The starting design is a nanobody that sits against a helical face of a DUF721 domain-containing protein from Pseudomonadota, using all three CDR loops and part of its framework. Every structure here is a prediction, and each change in binding is a computational model's judgment of that structure rather than a measurement.

Target sequence: MAAPPKFPPTATVPRPLSIDQALHQSEPLARLGERLRDSAARLAAIVPVLPAGLVPHVRSGPVDETGWTLLAANPAVAAKLRQLVPTIDTTLQAKGWQATAIRVRIQPAGV

Starting nanobody: EVQLVESGGGLVQAGGSLRLSCVASGIISSLNIMAWYRQPPGNERDWVATIFGDRIHYADSVKGRFTVSRDNAKNTLYLQMNSLEPEDTATYYCWDLNRRIWGQGTLVTVSS

In silico complex, binder last:
């Protein structure tokens, strides 16, 4: 073996070459995971501005480059959520998220 | 069937401390959004704190006095309440947002 550190001894990065290969092979999964965690984190951050009676009927939906979707259990919940969107948007920006479109869709509970 | 059971409530003097527990009959993971709410006598249910992963959010009225923690091995969420004030008197509820279930509540009474 020519030298002990055939990889750079960048021990601060415990995955020189193989990690780069893994990132390329798992990039779609890693990005999906990041989006899922981001969507849940947004919902967790806005729980305070939702009426307690509304909270059981709201779920986080997809987040992508065009915006974030909130899922409402029924049309009445959706209408309430749409009225809250400006407050939700302000809350998210105050907590460090960039301004983005917030869409409300209906997805019945248990589906 | 998943249930949440709160415990640890009771009567305490102002300035005192209590630790509430919320035990789930099913697995709680860091991917669950969990919350504590409270309902003061004669009032609506108010948000207290939310935990998702390592992110914890607190109501301004409890920030610095209450601490949320989680023990995934025991499927338990905790609320450590310090420097209690009479205004903290309420029934405290655990909420699992992902499963859409509430616990039965545990009463905390803070006397002067």
């Amino acid at each position: 073996m020519a030298a002990p550190p055939k990889f750079p001894p960048t021990a601060t990065v415990p995955r020189p070459l193989s990690i780069d290969q893994a990132l390329h092979q798992s990039e779609p999964l890693a990005r999906l995971g990041e989006r899922l965690r981001d969507s849940a984190a947004r919902l967790a951050a806005i729980v305070p501005v939702l009426p307690a009676g509304l909270v059981p009927h709201v779920r986080s939906g997809p987040v992508d480059e065009t915006g974030w979707t909130l899922l409402a259990a029924n049309p009445a919940v959706a209408a309430k959520l749409r009225q809250l969107v400006p407050t939700i948007d302000t809350t998210l920006q105050a907590k460090g998220w960039q301004a983005t479109a917030i869409r409300v869709r209906i997805q019945p509970a248990g589906v | 069937e998943v249930q949440l059971v709160e415990s640890g409530g009771g009567l305490v003097q102002a300035g005192g401390s209590l630790r509430l527990s919320c035990v789930a009959s099913g697995i709680i993971s860091s991917l669950n959004i969990m919350a504590w709410y409270r309902q003061p006598p004669g009032n609506e249910r108010d948000w207290v704190a939310t935990i998702f992963g390592d992110r914890i959010h607190y109501a301004d009225s409890v920030k610095g006095r209450f601490t949320v923690s989680r023990d995934n091995a025991k499927n338990t969420l905790y609320l450590q309440m310090n420097s209690l004030e009479p205004e903290d008197t309420a029934t405290y509820y655990c909420w699992d947002l992902n499963r859409r279930i509430w616990g039965q509540g545990t009463l905390v009474t803070v006397s002067s």

Residues are numbered sequentially along each chain, not by an antibody scheme. The binder's I33 in CDR1 and T50 and F52 in CDR2 gather around target A44, and between them also cover target R37, A40, A41 and L43. Binder R55 rests on target A41, while binder H57 touches target A45 and hydrogen-bonds to target K95. Framework residues Y37 and W47 cover the target's V47, P48 and A52.

In CDR3, W95 lies against target V55 and P56, and L97 against target L43 and V55. The backbone of binder N98 hydrogen-bonds to target R59. Binder R100 bonds to the backbone of target P56, which puts its positive charge close to that of R59.

## Variant 1: G53E

G53E, in CDR2, is computed to be favorable. The glycine has no steady contact with the target, whereas the glutamate forms a salt bridge with target R37. That charge pairing probably explains the gain, which comes even though binder H57 loses its hydrogen bond to target K95. This variant becomes the running best.

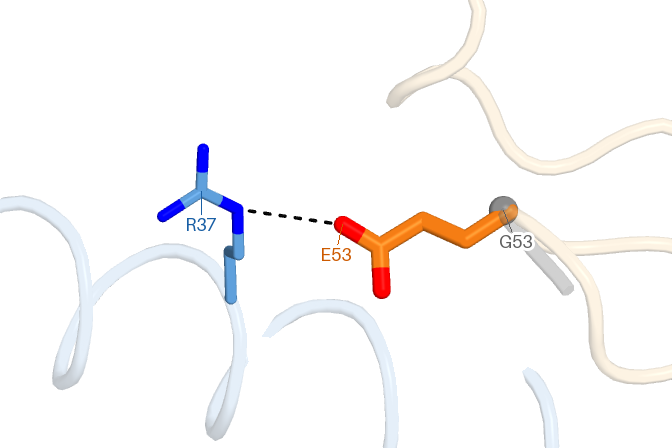
G53E beside target R37, with the old side chain in gray, the new one in orange and the target's residues in blue. Throughout, dashed lines are the polar contacts of just the one model drawn; the description keeps to bonds found in a majority of the models.

## Variant 2: F52W and E53N

Together, F52W and E53N come out far behind in the prediction, and the binder cannot be placed with confidence. In the running best, F52 lies over target A40, A41 and A44, and E53 pairs with target R37. Tryptophan may be too bulky there, and asparagine gives up the charge, but the two effects cannot be separated.

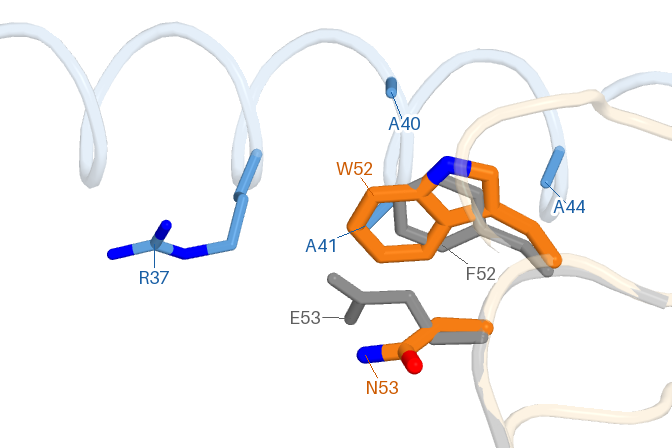
F52W and E53N with target R37, A40, A41 and A44.

## Variant 3: L31E and N98D

The combination of L31E and N98D is computed to be strongly unfavorable. Beforehand, binder L31 leans on target R37 and binder N98 grazes target R59. Acids near these arginines look plausible on paper, yet no reliable pose emerges, so there are no new contacts to explain the loss.

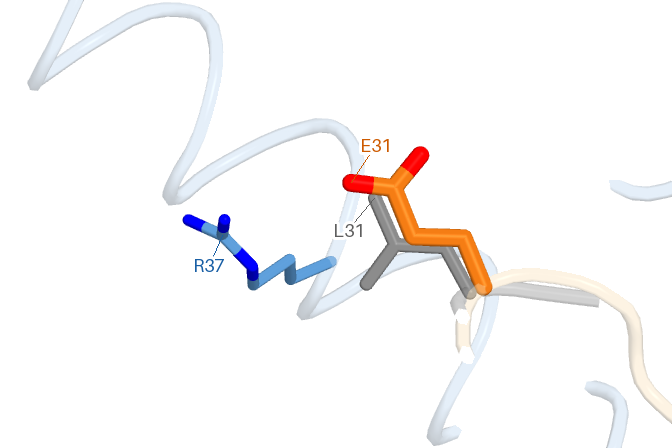
L31E and target R37, with the variant overlaid on the earlier pose.

## Variant 4: R99S

R99S, in CDR3, comes out behind in the prediction. The arginine only brushes target P56, and the serine makes no steady contact. So small a change at the interface does not explain the result.

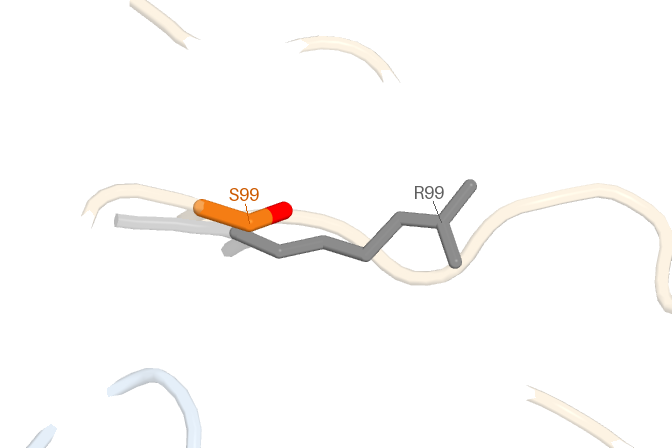
R99S, with no target residue near enough to draw.

## Variant 5: R100L

Next door, R100L is computed to be unfavorable by a wide margin. The arginine lightly touches target P56, H57, A109 and G110. Leucine settles against target P56 and R59, while binder R45 and W102 lose contact with target A52. Although the substitution removes a positive charge near target R59, this edge of the site may suit a long, polar side chain better.

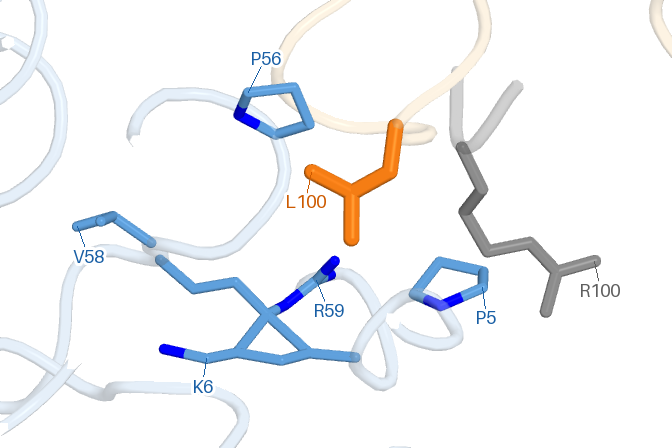
R100L with target P5, K6, P56, V58 and R59, the old binder overlaid on the new pose.

## Variant 6: W95D

With W95D, the design falls behind in the prediction. The binder's tryptophan rests on target V55, but aspartate finds no steady partner. A short, charged side chain is probably a poor cover for this hydrophobic spot, and a new contact between binder W47 and target V47 does not make up the difference.

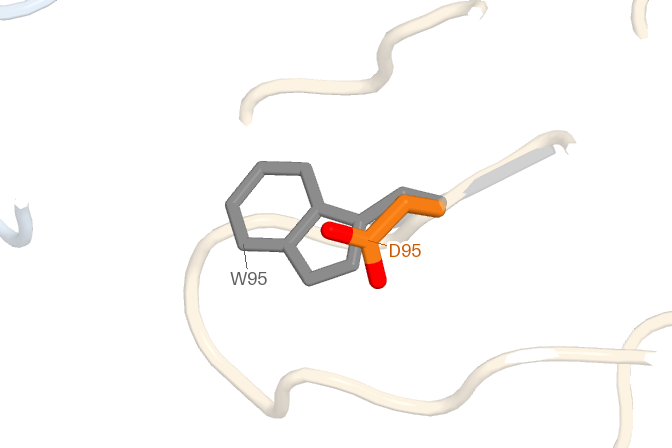
W95D, with the old binder overlaid on the new pose and no target residue near enough to draw.

## Variant 7: I33F and R100Y

Pairing I33F with R100Y is computed to be highly unfavorable and leaves the pose uncertain. In the running best, I33 fits against target L43 and A44, where a phenyl ring may lack room. The variant also gives up R100, whose replacement is costly in variant 5, so either substitution could be responsible.

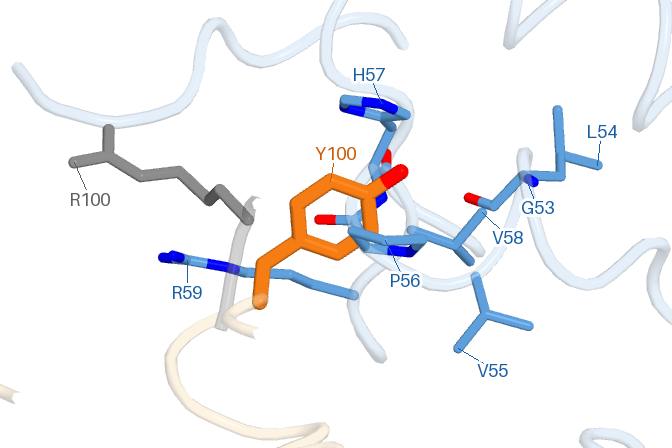
R100Y overlaid on the earlier pose, with target residues G53 through R59.

## Variant 8: T50W and R100L

T50W with R100L lands far behind in the prediction, again without a dependable pose. Binder T50 sits against target A44, and tryptophan could crowd that close approach. However, R100L alone already brings a large loss, so this says little about T50W itself.

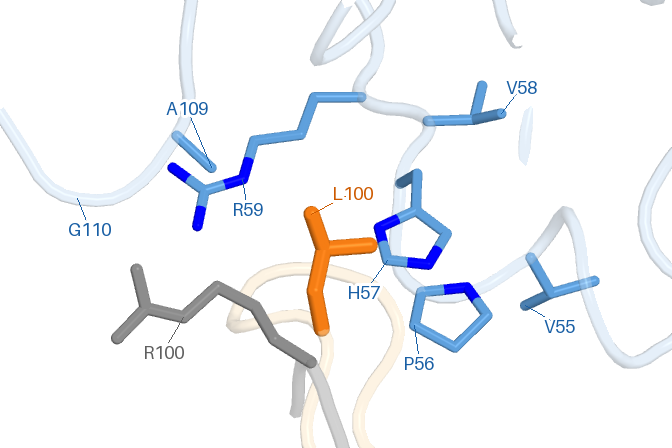
R100L overlaid on the earlier pose, with target V55 through R59, A109 and G110.

## Variant 9: I33V and W95V

Shrinking two side chains through I33V and W95V is computed to be strongly unfavorable. Binder V33 keeps target A44 but trades L43 for A40, and binder V95 loses the tryptophan's contact with target V55. Thinner hydrophobic packing at both places is a likely cause, even though binder Y37 now reaches V55.

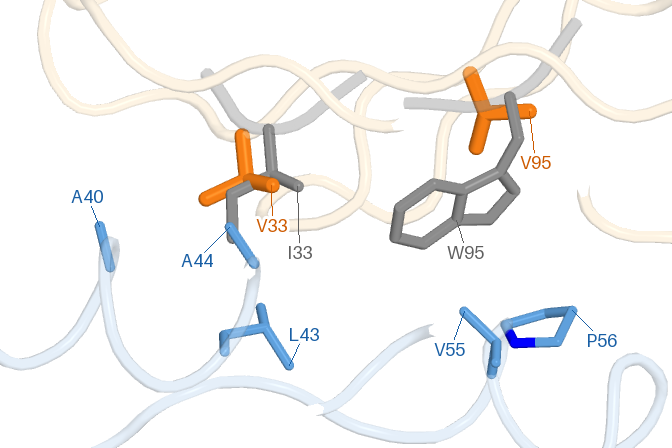
I33V and W95V with target A40, L43, A44, V55 and P56.

## Variant 10: W95V

On its own, W95V comes out behind in the prediction. Valine again makes no steady contact where tryptophan meets target V55, although binder L97 picks up that residue. The loss is smaller than in variant 9, suggesting that I33V adds a cost of its own there.

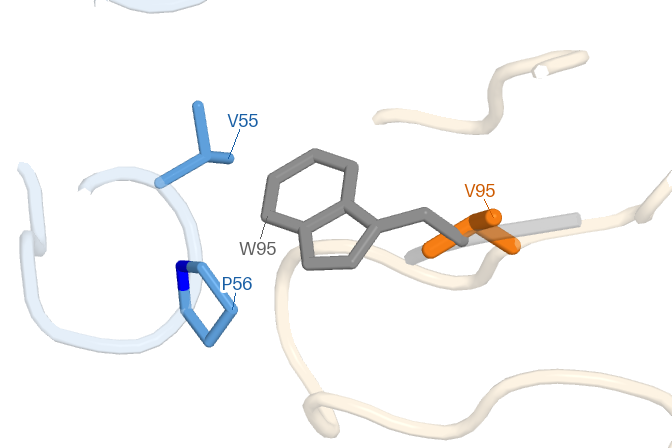
W95V with target V55 and P56.

## Variant 11: W95T

W95T is computed to be unfavorable. Threonine is shaped like valine but more polar, and it too fails to keep the contact with target V55. Aspartate, valine and threonine differ in chemistry but are all short, which points to insufficient reach as the shared problem.

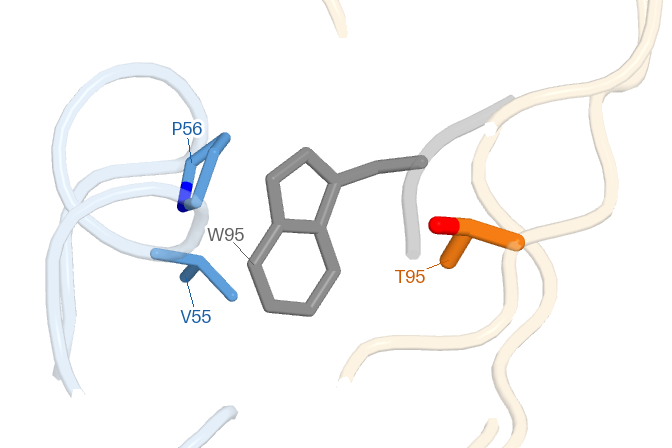
W95T with target V55 and P56.

## Variant 12: R55Y and R99E

R55Y and R99E together put the design behind in the prediction. Binder R55 skims target A41 and W97, and binder R99 skims target P56, but neither replacement holds a steady contact, and the pose shifts. Both variants that replace R99 lose ground, though its share here is not isolated.

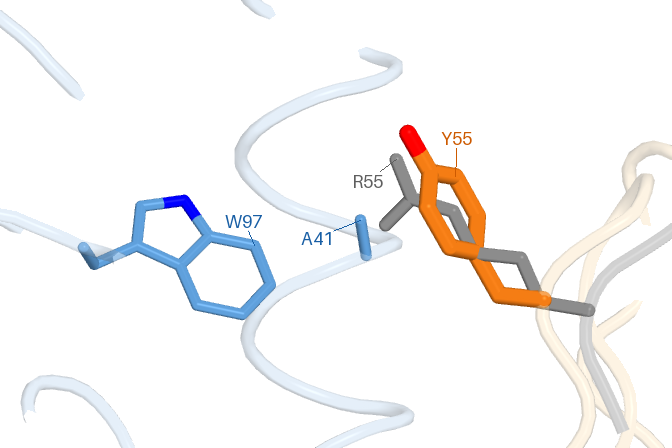
R55Y with target A41 and W97.

## Variant 13: I33M

I33M comes out about level in the prediction and is not kept. Methionine touches target A40 in place of L43 and A44, while binder L97 gains target A44 and V47 and binder L31 leaves target R37. The hydrophobic packing seems to rearrange around this flexible side chain with little net effect.

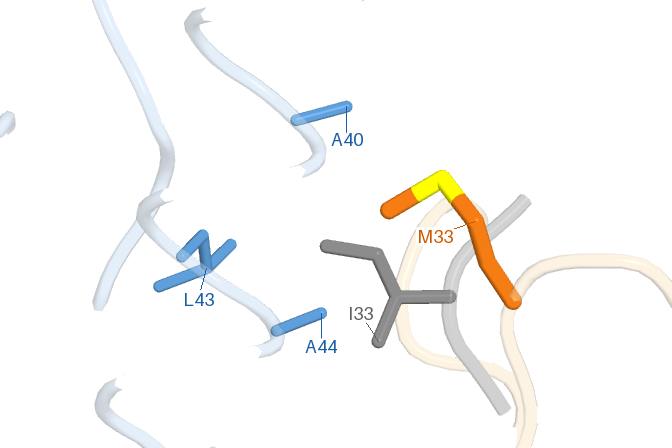
I33M with target A40, L43 and A44.

## Variant 14: L31F and R100H

The pair L31F and R100H is computed to be unfavorable. Phenylalanine keeps leucine's contact with target R37 and adds target L36. Histidine replaces the arginine's glancing contacts with hydrogen bonds to target R59 and the backbone of target P56. Binder R45 and W102 lose target A52, but the contacts do not clearly explain the outcome: a richer-looking interface need not be predicted to bind better.

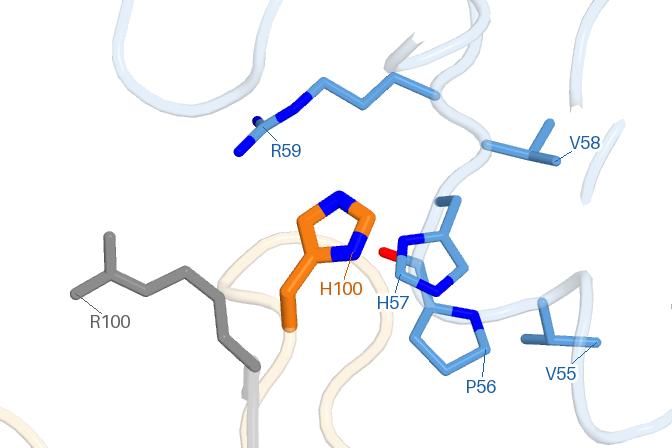
R100H with target V55 through R59, the old binder overlaid on the new pose.

## Variant 15: L31I

L31I comes out behind the running best in the prediction. Leucine rests against target R37, whereas isoleucine has no steady contact. Elsewhere, binder R55 and H57 gain contacts while binder R45 and W102 lose them, so the cost is hard to assign to any one interaction.

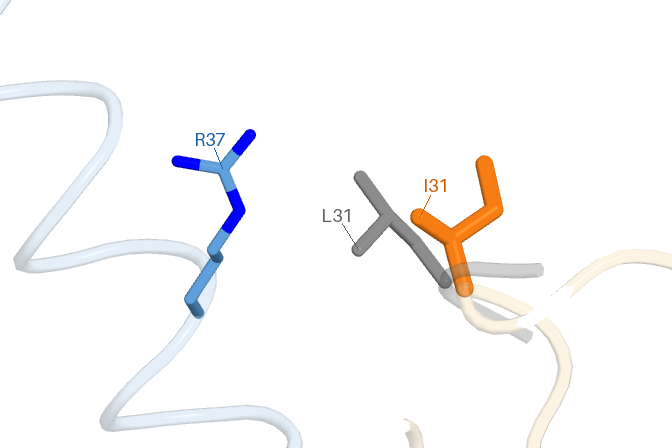
L31I with target R37.

## Variant 16: W95Y

W95Y comes out ahead in the prediction. Where tryptophan contacts target V55, tyrosine lies against target P56. Aromatic rings often pack well on proline, and tyrosine plausibly has the reach that the short replacements lack. Binder H57 also regains target A45 and its hydrogen bond to target K95, while binder F52 loses target A44. The H57 contacts return in unfavorable variants too, so they cannot alone explain the gain. The running best now carries G53E and W95Y.

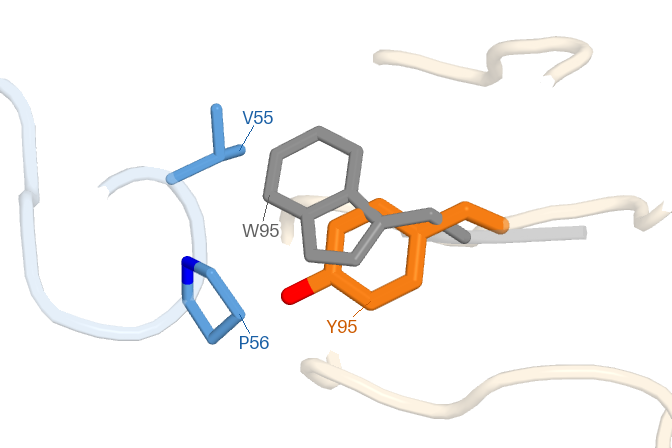
W95Y with target V55 and P56.

## Variant 17: H57Y and Y95L

Combining H57Y with Y95L is computed to be favorable. Binder Y57 gives up histidine's hydrogen bond to target K95, but still lies against target A45 and K95 and extends to A44. Binder L95 contacts target V55 instead of P56. Meanwhile, binder F52 recovers target A44, and binder N98 and R100 regain their starting hydrogen bonds.

Better packing across the site may be the reason, although neither substitution can be credited alone. Both enter the running best alongside G53E.

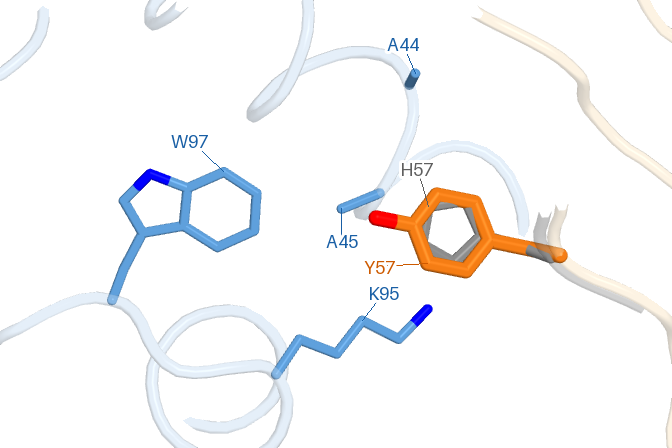
H57Y with target A44, A45, K95 and W97.

## Variant 18: L31V

L31V is computed to be roughly neutral, so the running best keeps its leucine. Valine loses the contact with target R37, just as isoleucine does. That contact therefore appears dispensable in this background, and its loss is an incomplete explanation for variant 15.

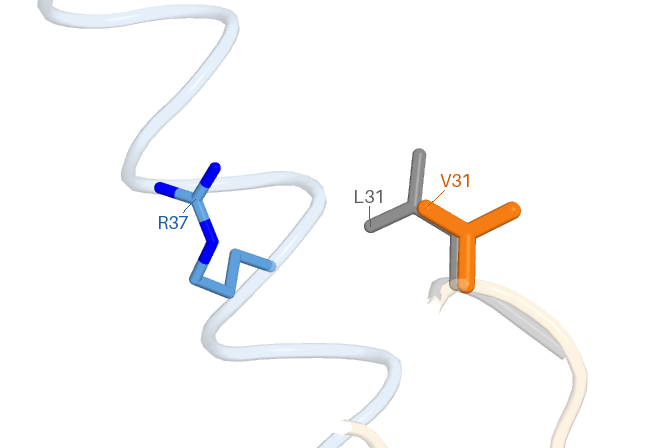
L31V with target R37.

## The final design and what the target wants

The overall best is variant 17, which comes out far ahead of the starting design in the prediction and has a confidently modelled interface. Relative to the start, it carries G53E, H57Y and W95L.

Final nanobody: EVQLVESGGGLVQAGGSLRLSCVASGIISSLNIMAWYRQPPGNERDWVATIFEDRIYYADSVKGRFTVSRDNAKNTLYLQMNSLEPEDTATYYCLDLNRRIWGQGTLVTVSS

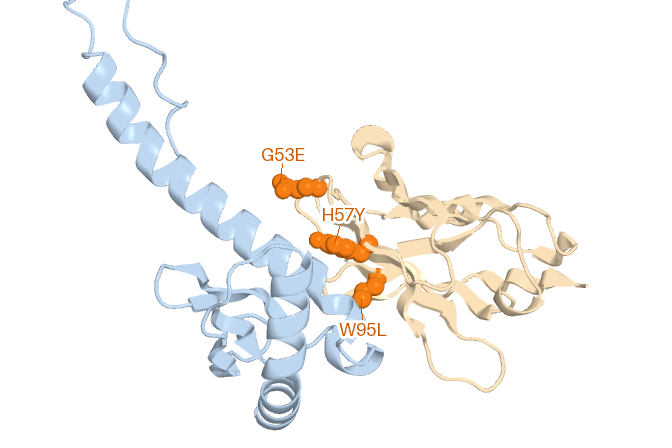
The final complex, with the target in pale blue, the binder in pale orange and the side chains changed by G53E, H57Y and W95L as orange spheres.

The predictions favor a close, mostly hydrophobic cover over the target's alanine-rich stretch from A40 to A45. Binder I33, T50, F52 and Y57 provide it, all converging on target A44. Methionine is tolerated at binder position 33. Bulkier aromatics at 33, 50 or 52 call for caution, although each appears only alongside a second substitution.

Beside that patch, the predictions favor a glutamate at binder position 53 to pair with target R37. Placement seems to matter, since adding acids at binder positions 31 and 98 together is strongly unfavorable. No tested variant that replaces L31 improves on the running best.

At target V55 and P56, the predictions favor a largely nonpolar side chain at binder position 95 that is long enough to make contact. Tyrosine serves, as does leucine in combination with Y57, while aspartate, valine and threonine are best avoided. Binder L97 and framework Y37, W47 and W102 complete the hydrophobic surface.

Finally, the predictions favor keeping the CDR3 arginines. Binder R100 hydrogen-bonds to the backbone of target P56 in the final design, and every variant that replaces it or R99 comes out behind. Neither faint contacts nor a nearby like charge is enough reason to remove them.